The target was a DUF2268 domain-containing protein from Tissierella, or possibly one domain of it.

Target sequence: MLDYVDSVEKLIPIIKSLLTHEYSHACLHSDYPTPDGKSSFISKLQYICFDEGFAHFLSFHENVKKIDWLDNEKLQKKGDAYNILRQAVSSSIDEHSELLMKSNSGAYWDKFGAISGMFAIAGTFAQSDYSYDNVIKIYEDGYKNFLKEIFDK

Starting minibinder sequence: DDDDDGFDPRELLARFLEKADSESRRAILAIIKQLLQLLRATVGPSSLIDLLRNPDGFEDIIGDPFDDADDDPDDDEDVVDYSEAVRIFLRFLR

Structure prediction before any mutation:
């Protein structure tokens, strides 16, 4: 019985994270409709980075302030994702379908689009002393210039 | 190194369920099913700005999913459709 109660209490933050991630998508897709199938590769890639970036960022809840987003390990993971994203932006048309899929599939740290978006947002958050004001500005600017937000940082 | 992997809630849930016995696993999946059904039935999309301005607002929208103790006398009901809970869980994990 005590083990069951302890198990439920450990489960609460996991479930909250999962539910917030999905709810963030619903809110974002209502605010910014998903690009259609005729949209350019860059538009689709920017949208994935933006959509997943905010969903991942929000899924941490209060723990988002406890993570050192600028430590060496985080900077390495950010750099790895940004490098792949940079290559994707310069890719040939034959690679686009696979790169869109890989930008948000596979193991957590291998989702180079989602991870790049998350670090752009979390980086802004950390650099502004954990203030949501500049994160809100990123969201209000929308996804159509989000690759510039990623790479100009 | 498990702390580094603590970023993926899907992996954390999977590892948690792997350690649980079959009764606990069924109960956890039933709870997740109820939470997902509640989310779909009662919580419509809002502007994401509302969450950004109140990052704890998810609890305000849904409440504490495990705080049903205020229902008094017959507060014990845990009848669930486990097959639907598994389908919801798999979709939720994506």
């Amino acid at each position: 019985m005590l083990d069951y109660v302890d198990s439920v209490e450990k489960l609460i933050p996991i479930i909250k994270s999962l539910l917030t991630h999905e709810y963030s998508h619903a809110c974002l897709h209502s605010d910014y409709p998903t690009p259609d199938g005729k949209s350019s590769f860059i538009s689709k890639l920017q949208y994935i980075c933006f959509d997943e970036g905010f969903a991942h960022f929000l899924s941490f809840h209060e723990n988002v302030k406890k993570i050192d987003w600028l430590d060496n390990e985080k900077l390495q993971k950010k750099g790895d994702a940004y490098n792949i994203l940079r290559q994707a932006v310069s890719s040939s048309i034959d690679e686009h379908s696979e790169l869109l899929m890989k930008s948000n599939s596979g193991a957590y740290w291998d989702k180079f689009g989602a991870i790049s978006g998350m670090f752009a947002i979390a980086g802004t958050f950390a650099q502004s002393d954990y203030s949501y004001d500049n994160v809100i500005k990123i969201y209000e600017d929308g996804y159509k210039n989000f690759l510039k937000e990623i790479f100009d940082k | 190194d498990d702390d580094d992997d603590g970023f993926d809630p899907r992996e954390l849930l999977a590892r948690f369920l792997e350690k649980a016995d079959s009764e606990s696993r069924r109960a956890i999946l039933a709870i997740i099913k109820q939470l997902l059904q509640l989310l779909r039935a009662t919580v419509g999309p809002s502007s994401l700005i509302d969450l950004l301005r109140n990052p704890d607002g998810f609890e305000d929208i849904i409440g504490d999913p495990f705080d049903d103790a205020d229902d008094d006398p017959d507060d014990d009901e845990d009848v669930v459709d486990y097959s639907e809970a598994v389908r919801i869980f798999l979709r939720f994990l994506r």

All structures and changes in binding described here were predicted, not measured.

The first candidate carried L12H and E59A, which together appeared to disfavor predicted binding. Binder H12 still lay against target I14, as the leucine had. At binder position 59, alanine gave up a salt bridge to target K16 and only grazed K16 and H61. Either that loss or the more polar side chain beside I14 could have been responsible.

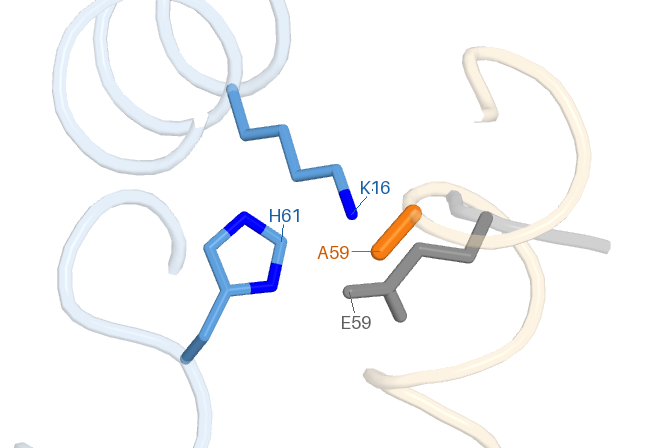
E59A near target K16 and H61, with the old side chain in gray, the new one in orange and target residues in blue. Each close-up shows one of several predicted models, with close polar atoms joined by dashes; the text counts only contacts that most of the models share.

The binder with A27L and E59L was a stronger predicted hit than the starting design. Binder A27 had touched target Y4, whereas L27 found no stable partner. L59 replaced the salt bridge with packing against target K16, whose long side chain offers a nonpolar surface. Binder D56 now formed a salt bridge to K16, which may have compensated for the missing glutamate. This candidate became the current lead.

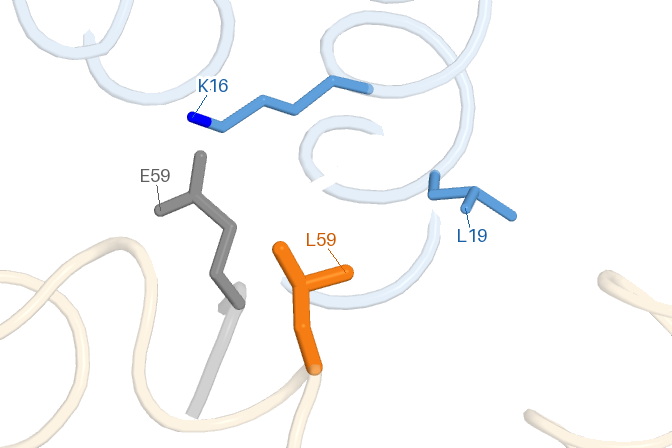
E59L with target K16 and L19.

With F7V and I28T, modelled binding was diminished. The ring of binder F7 had reached target F60, I67, W69, K74, Y108 and W109, but the smaller valine retained only Y108 and W109. Binder T28 kept the isoleucine's contact with target L11 and added a hydrogen bond to target Y4, which did not make the pair favorable.

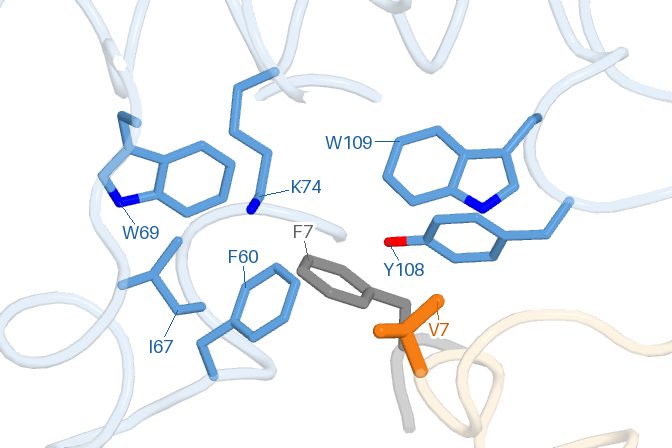
F7V with target F60, I67, W69, K74, Y108 and W109.

Taken together, L35F and L52D appeared to strongly disfavor predicted binding, and the complex could not be modelled reliably. In the current lead, binder L35 rested against target L19, and binder L52 occupied a hydrophobic patch formed by target F54, F57, L58, V135 and I136. Burying an aspartate there would probably be costly, although the larger ring at position 35 may also have contributed.

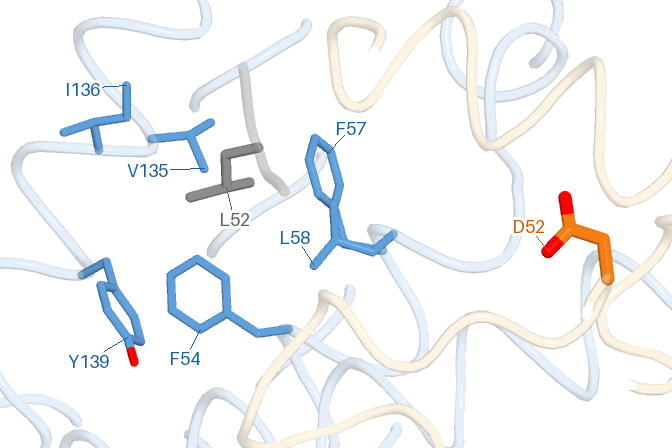
L52D laid onto the earlier design's pose, with target F54, F57, L58, V135, I136 and Y139.

The candidate with F16A and L39F was a much weaker predicted hit than the current lead. Binder F16 had covered target S7 and L11, whereas alanine only brushed that helix. Binder F39 kept the leucine's partners, target L19 and Y23, but binder I28 and L35 lost their contacts with target L11 and L19. A gap at position 16 or extra bulk at 39 may have loosened the neighboring packing.

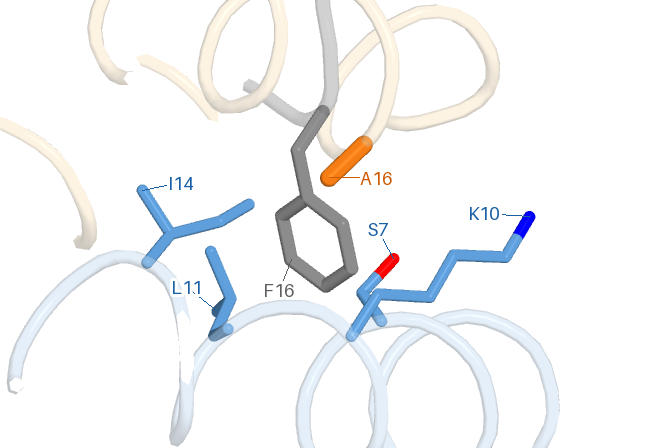
F16A with target S7, K10, L11 and I14.

Substitutions F16M and R53T lowered the computed affinity. Binder M16 stayed against target L11 and exchanged S7 for K10, while binder position 53 made only marginal contact with target I136 as either arginine or threonine. A flexible methionine may have covered this surface less well than an aromatic ring, but its effect was not isolated.

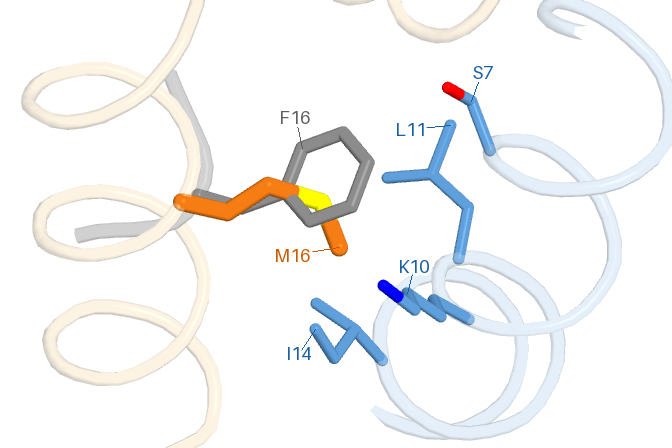
F16M with target S7, K10, L11 and I14.

The pair L12Q and L51A appeared highly unfavorable for predicted binding and left the binder without a dependable placement. Binder L12 had contacted target I14, and binder L51 had fitted against target Y23, S24 and L58. One substitution made a nonpolar contact polar and the other shortened a packing side chain, so both plausibly removed hydrophobic support.

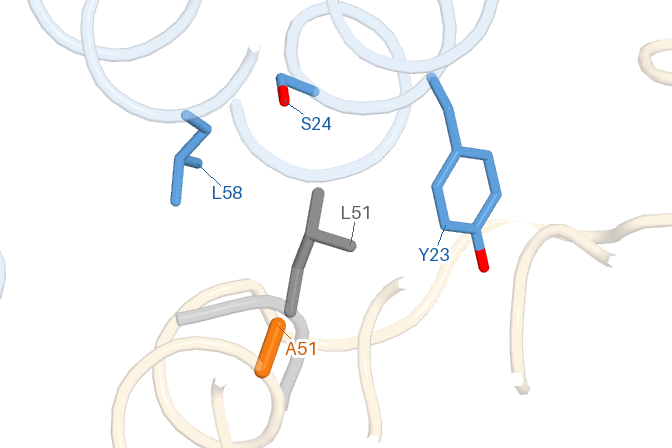
L51A with target Y23, S24 and L58.

The binder with L48F and D60E was a stronger predicted hit than the current lead. Binder F48 occupied the same pocket as the leucine, lined by target S24, C27, L28, F54, L58 and Y139, although the backbone hydrogen bond to target D31 was lost. Nearby, binder T42 gained a hydrogen bond to target Y23, and binder V43 and S47 met target C27. Position 60 had no persistent target contact in either form, so better filling of the pocket was the likelier explanation. Both substitutions were carried forward in the new current lead.

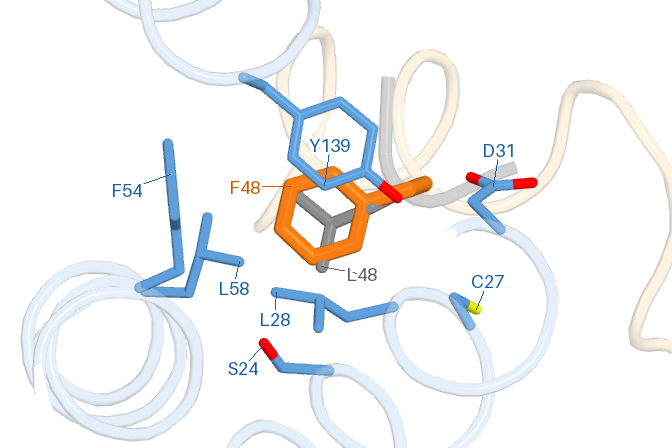
L48F with target S24, C27, L28, D31, F54, L58 and Y139.

With I32T and D70L, predicted binding was reduced. Binder I32 had sat against target I15, whereas the smaller, more polar threonine only skimmed I15 and L19. Binder position 70 stayed clear of the target before and after. Hydrogen bonds from binder P55 and D56 to target H61 and E62, respectively, also disappeared.

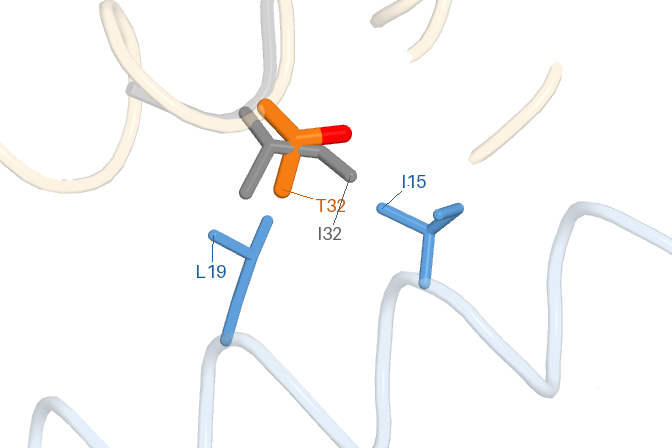
I32T with target I15 and L19.

In combination, F48R and D70L appeared to strongly disfavor modelled binding, and no credible arrangement of the complex emerged. Arginine introduced a charge where binder F48 had filled the largely nonpolar pocket around target L28, F54 and L58. Since D70L had been compatible with a bound model in the preceding candidate, the arginine was the more probable cause.

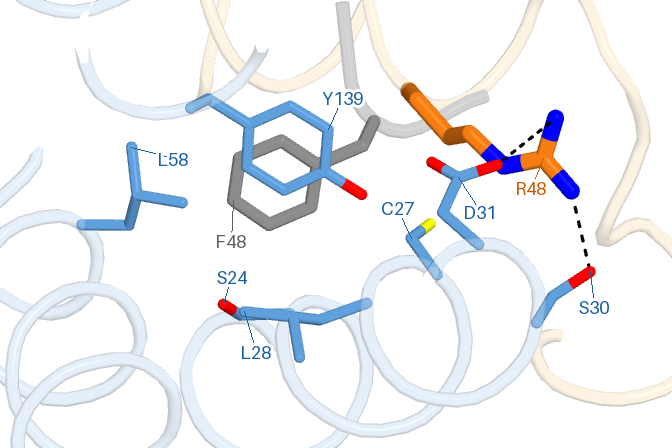
F48R with target S24, C27, L28, S30, D31, L58 and Y139.

The candidate with L59A and D70L was a far weaker predicted hit than the current lead. Binder L59 had by now only a glancing contact with target L19, alanine had no lasting contact, and position 70 again remained off the interface. Binder L51 and L52 lost contact with target S24 and V135, respectively. These modest changes did not explain the size of the decline.

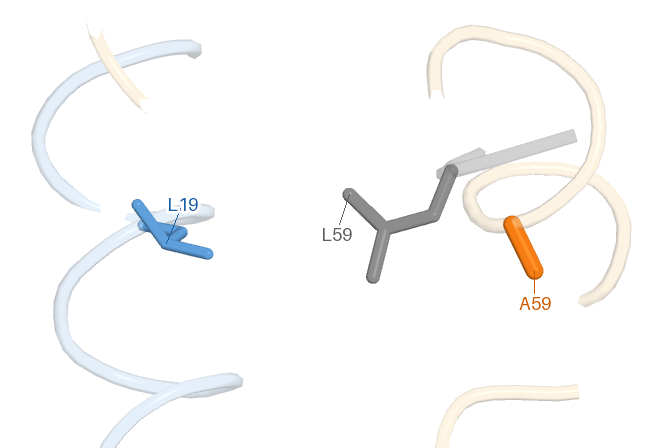
L59A with target L19.

Substitutions D3Y and F48R sharply diminished the computed binding. Binder position 3 did not engage the target in either form. The binder shifted, R48 made none of the phenylalanine's pocket contacts, and neighboring S47, I49 and L52 lost target C27, I136 and V135, respectively. A large decline had now accompanied F48R alongside different partners, suggesting that the pocket did not accept this charged side chain.

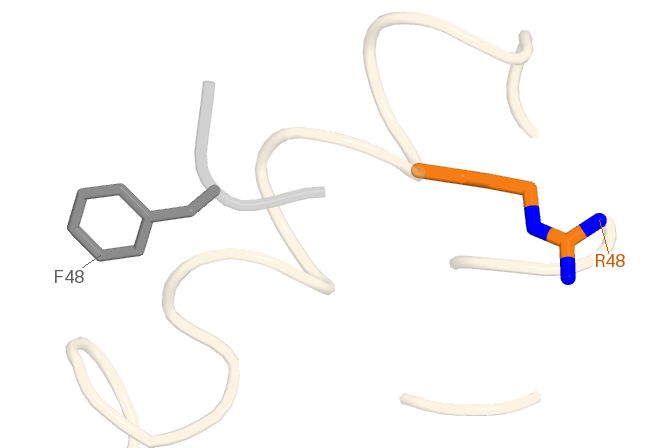
F48R with the old binder laid onto the new pose, where no target residue is close enough to be drawn.

Together, D3Y and L59A appeared to weigh heavily against predicted binding. Binder Y3 made faint contact with target W109, and A59 traded the leucine's light touch on target L19 for an equally light one on K16. Binder P55 and D56 lost hydrogen bonds to target H61 and E62, respectively. Every candidate with alanine at position 59 had fared poorly, so a longer side chain may support this part of the binder despite little direct contact.

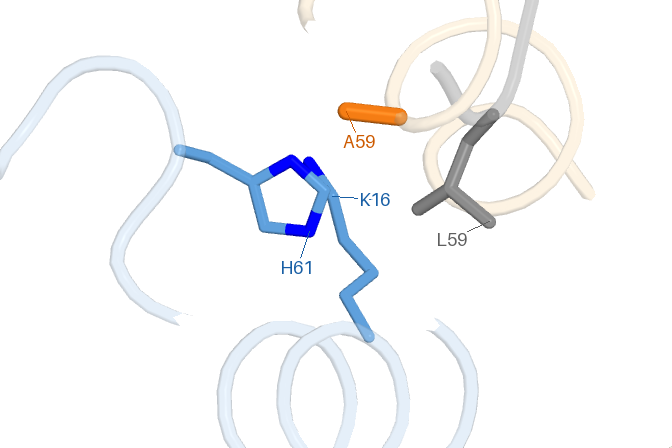
L59A with the old binder laid onto the new pose, showing target K16 and H61.

The binder with F7E and D56E was a weaker predicted hit than the current lead. Of the target residues around binder F7, glutamate retained only F60 and Y108, bringing a charge to an aromatic surface. Binder D56 had formed hydrogen bonds with target K16, H61 and E62. The longer E56 lost these while staying beside the like charge of E62, which may have left that repulsion uncompensated.

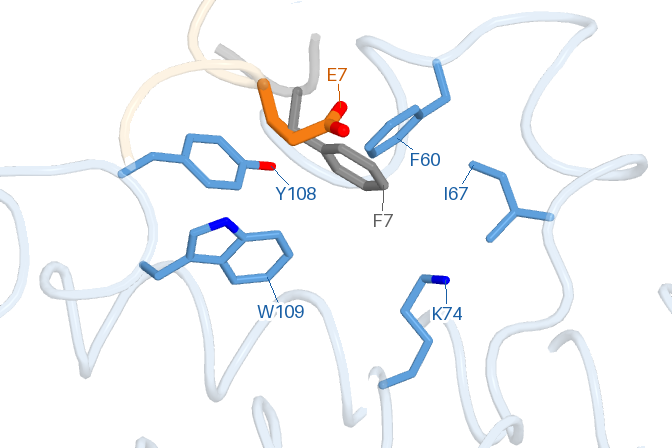
F7E with target F60, I67, K74, Y108 and W109.

With L52E and L93F, modelled binding fell steeply, and the binder could not be positioned with confidence. Binder L52 had been seated among target F54, L58, V135 and I136, and binder L93 against target I12, I15 and K16. The result echoed the candidate containing L52D and was consistent with a patch that rejects acidic side chains, though crowding by F93 could not be excluded.

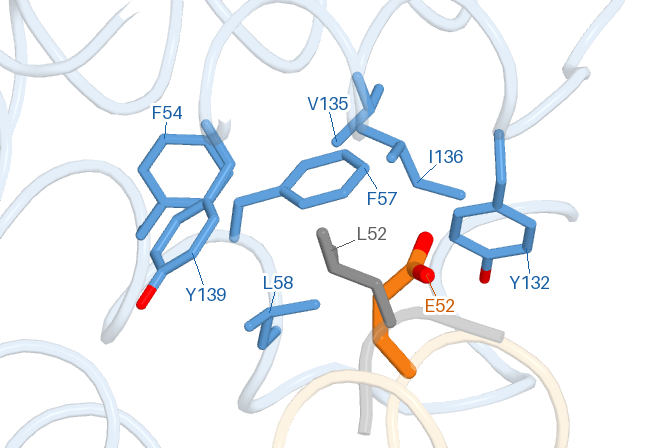
L52E with target F54, F57, L58, Y132, V135, I136 and Y139.

As a pair, D5E and F7M appeared to be neutral for predicted binding, and the current lead was retained. Binder E5 no longer sat near the like charge of target E73, and binder D8 gained a salt bridge to target K111. M7 gave up the phenylalanine's packing and only grazed target Y108. Either the electrostatic changes offset this loss, or the ring contributed less than its contacts suggested.

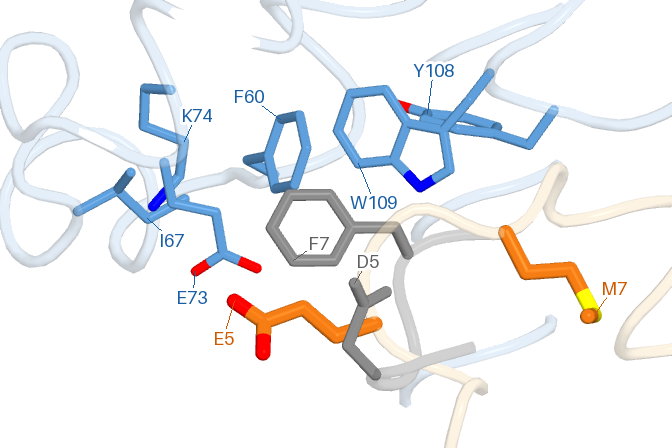
F7M and D5E with target F60, I67, E73, K74, Y108 and W109.

The candidate with L35F and L36F was a much weaker predicted hit than the current lead. Both binder rings kept the leucines' contacts, with F35 adding target I15 and F36 adding target L18. However, binder T42 lost its hydrogen bond to target Y23, and binder V43 and S47 parted from target C27. The added bulk may have displaced the end of this binder helix and the segment after it.

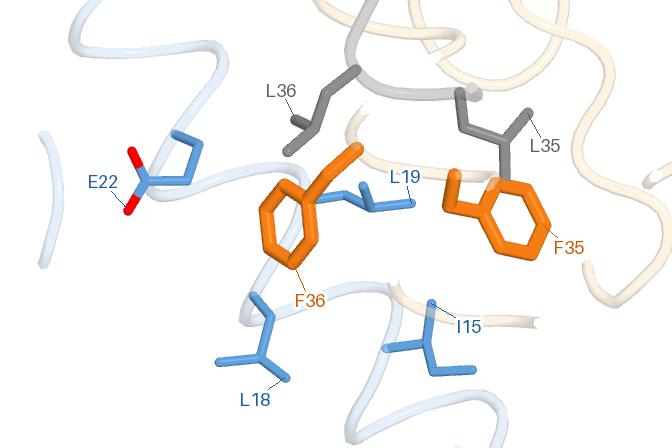
L35F and L36F with target I15, L18, L19 and E22.

The best design overall carried A27L, L48F, E59L and D60E. Its interface was modelled with confidence, and it was predicted to bind far better than the starting design.

Final sequence: DDDDDGFDPRELLARFLEKADSESRRLILAIIKQLLQLLRATVGPSSFIDLLRNPDGFLEIIGDPFDDADDDPDDDEDVVDYSEAVRIFLRFLR

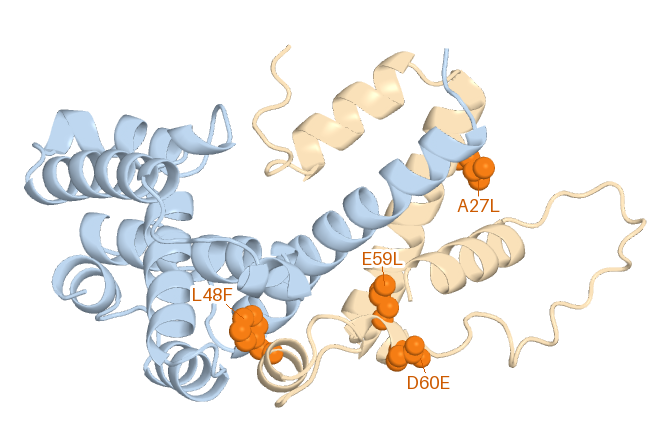
The final complex, with the target in pale blue, the binder in pale orange and side chains that differ from the start as orange spheres.

The predictions favored a largely hydrophobic interface, although substitutions were always tested in pairs and individual roles remain inferences. At its center, they favored phenylalanine at binder position 48 in the pocket around target C27, L28, F54, L58 and Y139, with leucines at 51 and 52 against target Y23, L58, V135 and I136. Along the target helix running from S7 to Y23, they favored binder F16 and aliphatic side chains at 12, 28, 32, 35, 36, 39 and 93. Leucine was preferred at binder position 59, and aspartate at 56, where it formed hydrogen bonds near target H61. Binder position 7 tolerated methionine alongside D5E, whereas candidates with valine or glutamate there did worse. The changes to avoid, according to the predictions, were charge at binder positions 48 or 52, alanine at 16, 51 or 59, polar residues at 12 or 32, and added aromatic bulk at 35, 36 or 39.